Scientist: The target is the uncharacterized protein AF_1994 from Archaeoglobus fulgidus.

Target sequence: SVTVGHTTVYYTNVPDAKAEVLAGYLQEEFGFTSDTDILLSMSGNEYEVRIPSSYSSPSEVEESFKVYFALLASRVSEEVFFGSPVKLVLVTHQNDELFAVKNQYSFEKAGRVFVYFKGVDREQAFNLANYLESLVGENYDWDVIFEQSEGVYHVVPFVGINDASELTPEMENSYQSMATELEDVLGGDVVVHLVNFEGYEVAAFEG

Starting nanobody, numbered sequentially: QGQLVESGGGLVQPGGSLRLSCADAGFTFSSYYMAWYRQAPGKERELVARITSGDSTNYADFVKGRFTISRDNAKSTLYLQMNSLKPEDTAMYYCARVRYSGSSFGYDYWGQGTRVTVSA

Co-folded model of the target and the binder:
């Protein structure tokens, strides 16, 4: 096993250095203040990371936490395992499975703007992250999904409103301006899709 | 120094009122809920109130009806109006940028807090 702060990783078929990086990453991510035991294994080419929680049953896990956990799987894949397949498993303290996700995206960042991308190249994801960071600054937390389909770039920022009825004219103007500017940044047609923290689209803006 | 700065705390008698304020310099693109949390000595931090970027509000059961969360977008400021204060409301009060159900597993961005003391 390896320990960083309150995070101990017990591992099989994984190099010591990877287990240590994982321990450090999860300690920083979750800020555990009580001793926490993480199980790490590799089967085939997939890493499995089992993370204990105080939840007692699957129905207790909030939909927004499931969205967060899915994004985290992509970050762990890229930041710890160099893009390798990762399965994150949320478990009880008795190691009973509550919820599992696999990484679905590659990952880039600028400051605390996090871009989860698929179907676009890494340079474009990096350009998007830098553009957004230039608007909000290095200490602004922002998760954004970035995909391309049928010749159109889809930029999907998570936003702090519940549904479309909460959109203000100021928000509409700001995101319309963003959609327009991103066509120059990315070099093509852009749609900006606002999603709430449960993953539901609340608005869209064509560049 | 963080971008969130709380103020307005102090000593007040039971039944009194206080208005807490929080300046948030990074308020450009509606990417957060904003919230007030509190922590009494020896107790866990707990949600007091949360507001969306569209002004939808949510209150913890213990404060509903006595406290009002609001925001002023022109001043980039979050408020908590606290009325009918009780000794049980004594705590450090923190404003926060919140995502993902308020889970402590993700990033939450906190101010330094402002102390509220309600004593006879």

Colleague: Every structure and outcome here comes from prediction, with nothing measured.

Scientist: What do the binder edits Phe27→Ser and Tyr107→Thr do?

Colleague: Computed binding stays about level. Ser27 in CDR1 rests against target Tyr140, where phenylalanine had no steady partner. In CDR3, position 107 gives up target Phe114 and only grazes Tyr68. The start remains the running best.

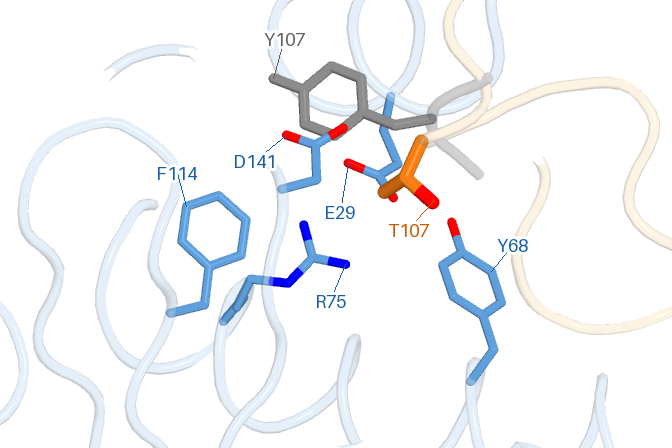
Tyr107→Thr near target Tyr68 and Phe114, with the old side chain gray, the new one orange and target residues blue. Only one of the repeated predictions is pictured each time, with dashes for its possible hydrogen bonds; the text counts only contacts that most of the models share.

Scientist: And Phe27→Ser with Phe105→Leu?

Colleague: Predicted affinity probably falls. Ser27 again meets target Tyr140, but the pose shifts. Phe105 in CDR3 lay against target Phe30 and Phe65, and leucine keeps only Phe65, so this aromatic patch may prefer a ring.

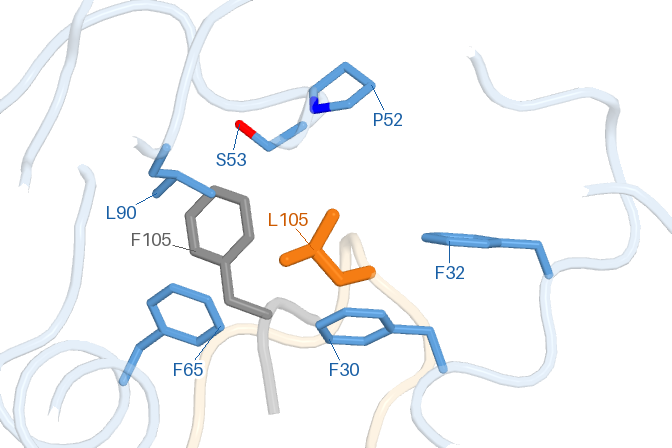
Phe105→Leu near target Phe30 and Phe65, with the old binder laid onto the new pose.

Scientist: What about Phe27→Ser with Tyr33→Trp?

Colleague: The modelled interaction gets far weaker. Tyr33 in CDR1 sat against target Gly160 and Phe197 and hydrogen-bonded to Asn162. Tryptophan is bulkier and lacks the hydroxyl, a plausible cause, but the variant cannot be placed reliably enough to tell.

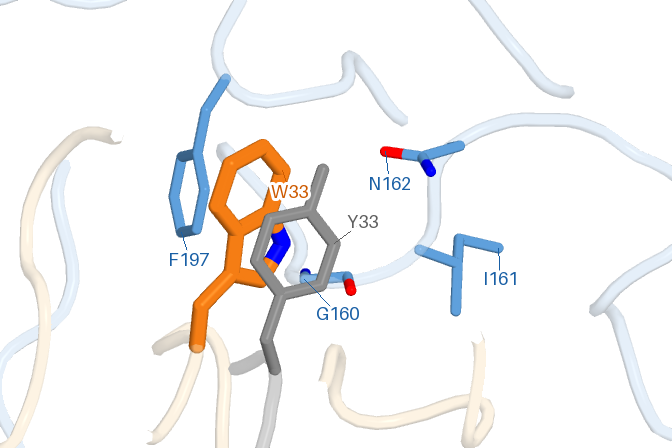
Tyr33→Trp with target Gly160, Asn162 and Phe197.

Scientist: And Phe27→Ser with Phe29→Tyr?

Colleague: Predicted affinity rises, making this the running best. Ser27 gains target Tyr140, while Tyr29 occupies the same largely hydrophobic target pocket as phenylalanine: Leu135, Val136, Trp142, Ser174, Tyr175 and Met178. Its hydroxyl shows no new bond, and the contacts don't settle which edit helps.

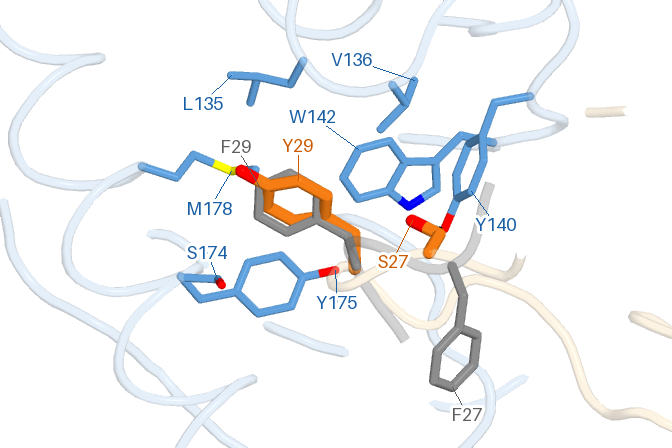
Phe29→Tyr and Phe27→Ser with target Tyr140, Trp142 and Tyr175.

Scientist: From there, Tyr29→Trp and Ser104→Arg?

Colleague: There is little change in computed binding, so neither is kept. Trp29 contacts the same pocket. Position 104 in CDR3 trades a hydrogen bond to target Ser54 for bonds to the backbone of Glu28 and Glu29, while binder Phe105 loses target Phe30 and Phe32, perhaps offsetting that.

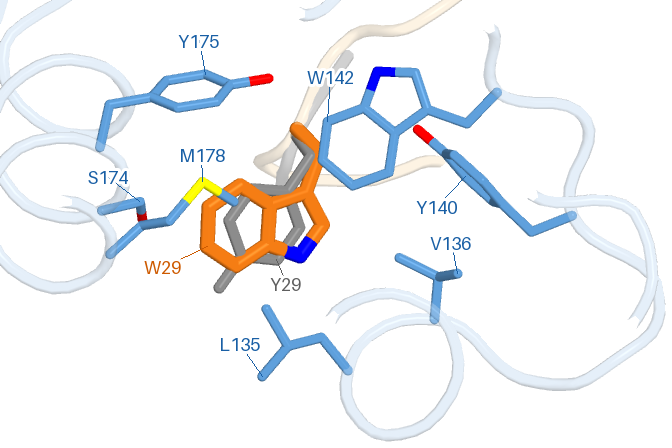
Tyr29→Trp with target Leu135, Trp142 and Met178.

Scientist: How about Tyr29→Phe and Tyr32→Phe?

Colleague: That pair is predicted to destabilize the complex greatly. The pose shifts, although Phe29 keeps the pocket and Phe32 still meets target Tyr140. The contacts don't explain the drop. I suspect the lost hydroxyl of Tyr32, which bonded to the backbone of target Asp141 in the starting design, but that edit isn't isolated.

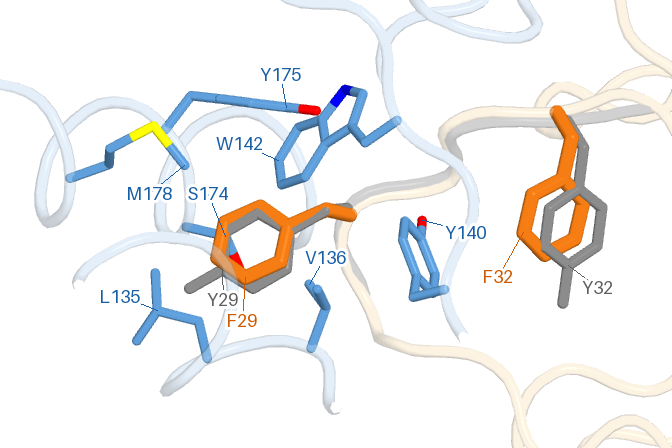
Tyr29→Phe and Tyr32→Phe with target Tyr140, Trp142 and Tyr175.

Scientist: And Tyr29→Trp alone?

Colleague: Predicted affinity holds about steady, and Tyr29 stays. The pocket contacts and backbone hydrogen bond to target Tyr175 persist, suggesting room for a larger ring but no reward for it.

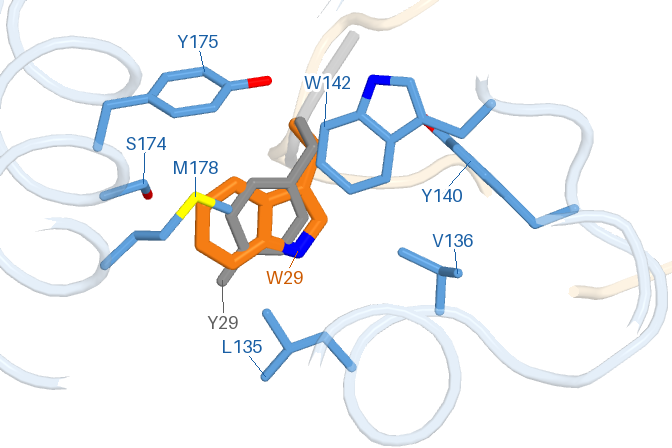
Tyr29→Trp with target Val136, Tyr175 and Met178.

Scientist: What happens with Ser101→Pro, Ser104→Thr and Tyr107→Thr?

Colleague: Computed binding goes up, and all three join the running best. Pro101 keeps the backbone hydrogen bond to target Ser64 and adds contact with Phe197. Thr104 exchanges the bond to target Ser54 for packing against Tyr55, and Thr107 settles on target Tyr68. Proline may also stiffen CDR3, though the gain belongs to the set.

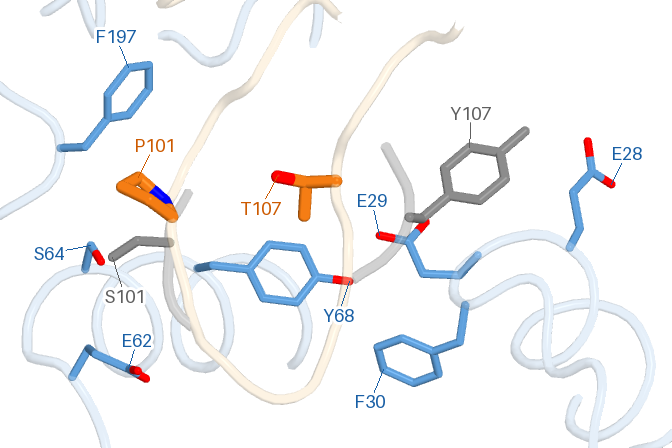
Ser101→Pro and Tyr107→Thr with target Ser64, Tyr68 and Phe197.

Scientist: Then Thr28→Pro, Tyr29→Phe and Pro101→Arg?

Colleague: The modelled interaction gets weaker. Pro28 lacks the hydroxyl that bonded to target Ser174, and Arg101 finds no lasting partner where proline met target Ser64 and Phe197. Phe29 keeps its pocket. The lost contacts may matter, but their effects aren't separated.

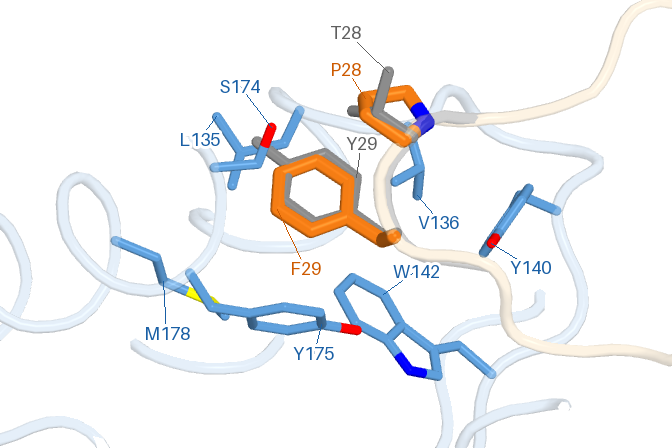
Tyr29→Phe and Thr28→Pro with target Trp142, Ser174 and Tyr175.

Scientist: What of Thr28→Pro, Ser103→Gly and Thr104→Arg?

Colleague: They leave predicted affinity about where it was and aren't kept. Arg104 forms salt bridges with target Glu60 and Glu62, while Gly103, like serine, makes only glancing contact. Pro28 loses target Ser174 and takes over Tyr140 from binder Ser27. New charge pairs evidently don't guarantee a net gain.

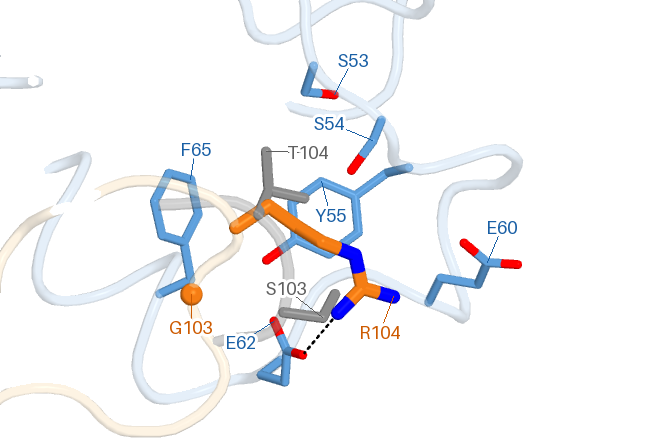
Thr104→Arg and Ser103→Gly with target Tyr55, Glu60 and Glu62.

Scientist: And Thr52→His, in CDR2?

Colleague: Computed binding goes down. Histidine retains target Glu166 and adds a hydrogen bond to Asn162, but neighboring binder Ser53 loses its backbone-to-backbone bond with target Gly160. The larger side chain may push the loop out of register.

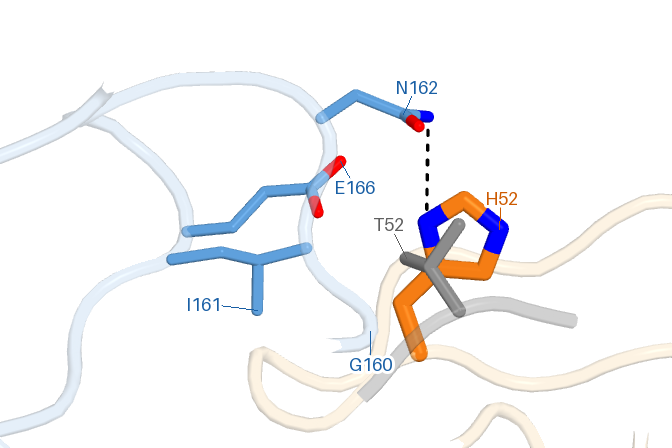
Thr52→His with target Gly160, Asn162 and Glu166.

Scientist: How do Gly102→Ser and Thr104→Arg fare?

Colleague: Together they are predicted to stabilize the complex slightly, and both carry forward. Where glycine made little contact, Ser102 hydrogen-bonds to target Tyr55 and leans on Phe65. Arg104 keeps target Tyr55, bonds to Ser54 and pairs with Glu60, its positive charge plausibly suiting this acidic stretch.

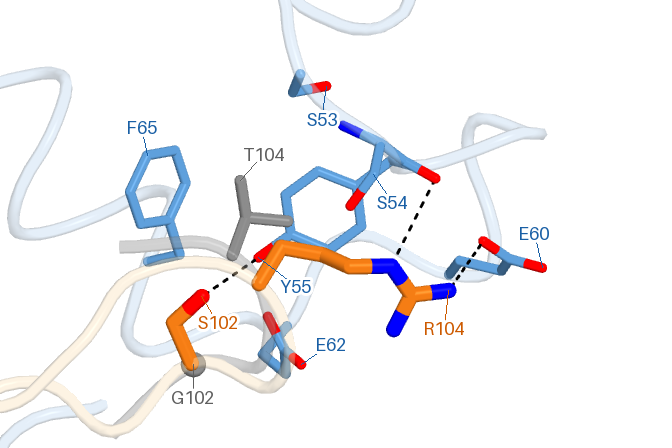
Thr104→Arg and Gly102→Ser with target Ser54, Tyr55, Glu60 and Phe65.

Scientist: What does Thr28→Pro do by itself?

Colleague: The modelled interaction is essentially unchanged, so Thr28 stays. Proline lies against target Glu170 and Ser174 without threonine's hydrogen bond to the latter, which suggests that bond is dispensable.

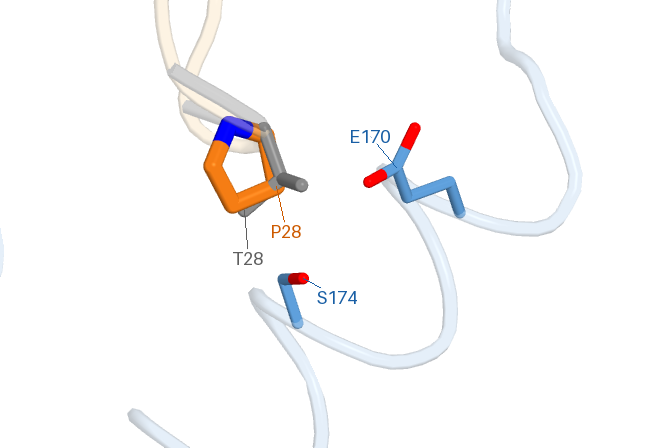
Thr28→Pro with target Glu170 and Ser174.

Scientist: And Tyr29→Phe with Ser102→Gly?

Colleague: Predicted affinity falls. Phe29 preserves the pocket contacts, whereas Gly102 gives up the bond to target Tyr55 and the packing against Phe65. Binder Ser103 also loses its backbone bond to target Glu62. That points toward position 102 without isolating it.

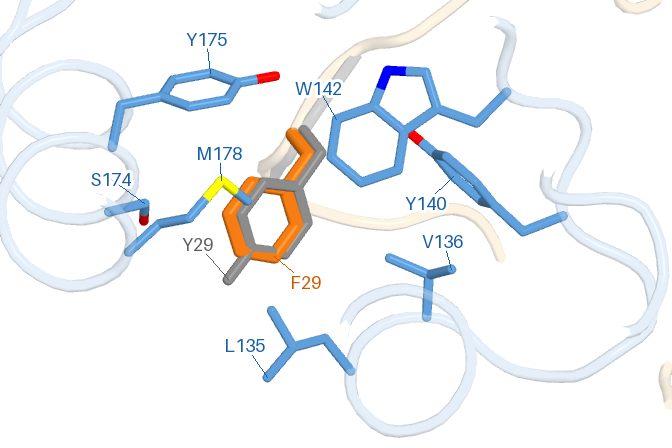
Tyr29→Phe with target Leu135, Trp142 and Tyr175.

Scientist: What about Tyr29→Phe with Gly106→Thr?

Colleague: The modelled interaction gets slightly stronger, giving a new running best. The pocket contacts are again unchanged. Thr106 only brushes target Phe30, where glycine had no steady contact, but binder Phe105 gains target Phe32, and binder Thr107 gains target Phe30 and Tyr68. Replacing a flexible glycine may help seat its neighbors.

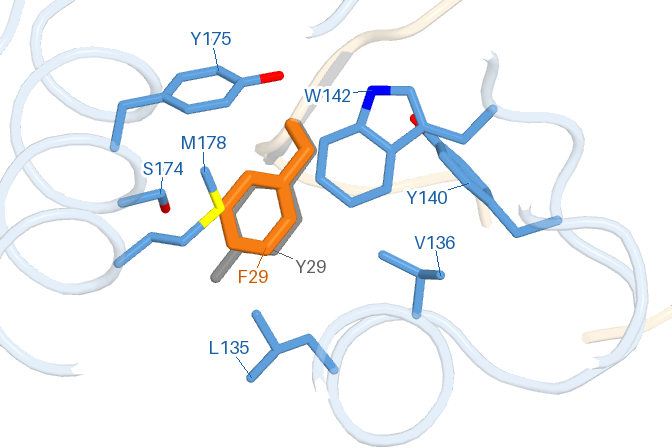
Tyr29→Phe with target Val136, Trp142 and Met178.

Scientist: Then Ser27→Asp, Thr28→Pro and Ser103→Asn?

Colleague: Computed binding hardly moves, and the running best stands. Asp27 hydrogen-bonds to target Tyr140 where serine packed, and Pro28 leaves target Glu170 and Ser174 for that same ring. Asn103 reproduces serine's bonds to target Glu62. These look like even exchanges.

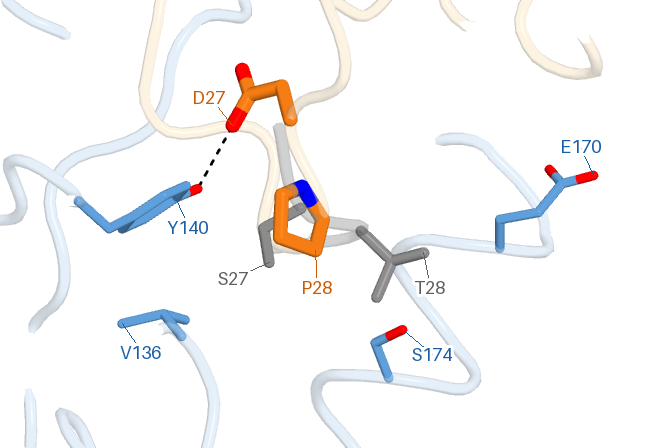
Thr28→Pro and Ser27→Asp with target Tyr140, Glu170 and Ser174.

Scientist: And Ser27→Asp, Thr28→Pro and Ser103→Asp?

Colleague: Predicted affinity is much the same, so none is kept. The CDR1 edits behave as before. Asp103 retains the backbone bond to target Glu62 but replaces the side-chain bond with a nearby like charge. A new bond from binder Ser102 to that glutamate may compensate.

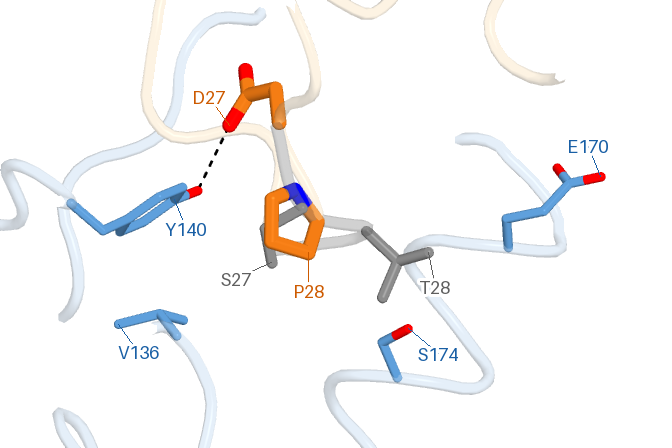
Thr28→Pro and Ser27→Asp with target Val136, Tyr140 and Ser174.

Scientist: What does Ser53→His do in the binder's CDR2?

Colleague: It makes no clear difference to computed binding, and serine stays. His53 preserves the backbone bond to target Gly160 and reaches Met171, while some packing elsewhere is lost, including binder Pro101 against target Phe197.

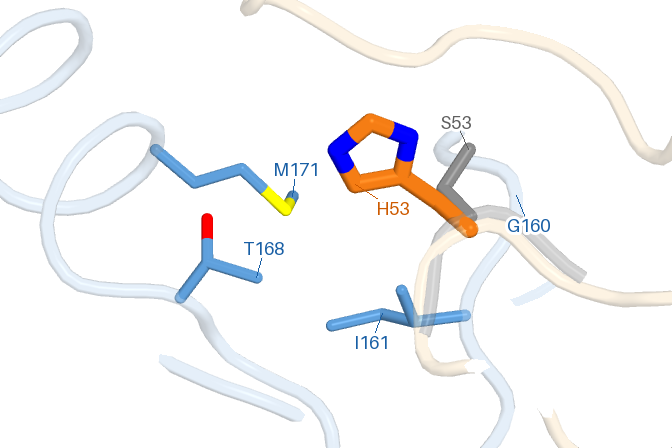
Ser53→His with target Gly160 and Met171.

Scientist: And Phe29→Tyr with Thr52→Leu?

Colleague: Predicted affinity falls sharply. Tyr29 makes the usual pocket contacts, but Leu52 loses threonine's hydrogen bond and packing with target Glu166 and merely skims Asn162. Binder Ser27 and Thr28 lose contacts too. Since tyrosine at 29 was tolerated earlier, the likelier cause is a larger, nonpolar side chain at the polar site around 52.

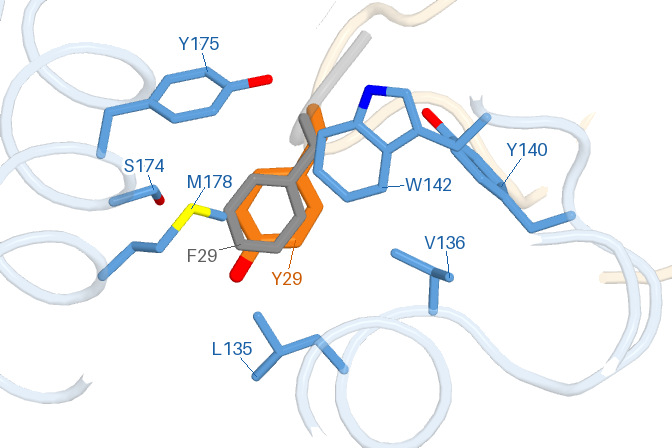
Phe29→Tyr with target Trp142, Tyr175 and Met178.

Scientist: Which design comes out best overall?

Colleague: The one carrying Phe27→Ser, Ser101→Pro, Gly102→Ser, Ser104→Arg, Gly106→Thr and Tyr107→Thr, with position 29 back at phenylalanine. Its modelled interaction is far stronger than the starting design's.

Its sequence: QGQLVESGGGLVQPGGSLRLSCADAGSTFSSYYMAWYRQAPGKERELVARITSGDSTNYADFVKGRFTISRDNAKSTLYLQMNSLKPEDTAMYYCARVRYPSSRFTTDYWGQGTRVTVSA

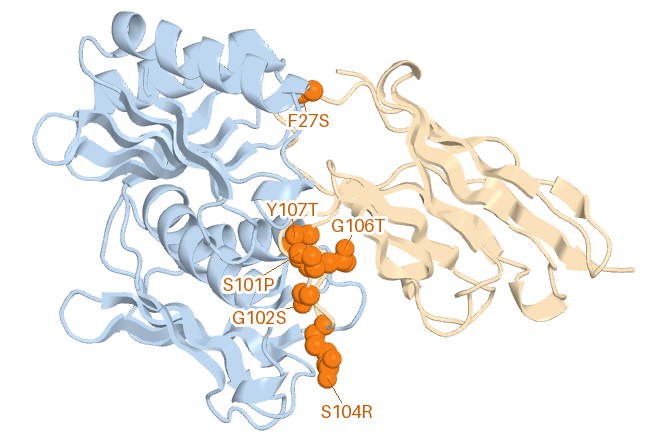
The whole final complex, with the target pale blue, the binder pale orange and side chains that differ from the start as orange spheres.

Scientist: So what does this target want from a binder?

Colleague: In CDR1, the predictions favor an aromatic residue at 29 for the pocket around target Trp142 and Tyr175, with phenylalanine, tyrosine and tryptophan all accommodated. They favor keeping Tyr32 against target Tyr140 and Tyr33 beside target Asn162, though each was only changed alongside another edit. In CDR2, they favor small, polar Thr52 facing target Glu166, and an intact backbone bond from position 53 to target Gly160.

In CDR3, Arg99 and Tyr100 engage target Asp143, but were never varied. The favored loop continues with proline at 101 against target Phe197, serine at 102 bonding to target Tyr55, and arginine at 104 pairing with target Glu60. Phenylalanine at 105 and threonines at 106 and 107 face the target's aromatic patch. The gains here came in combinations, so their individual shares are uncertain.

Binder positions 27, 28, 53 and 103 appear more forgiving. The predictions argue against histidine or leucine at 52 and, less directly, tryptophan at 33, phenylalanine at 32, arginine at 101, glycine at 102 and probably leucine at 105.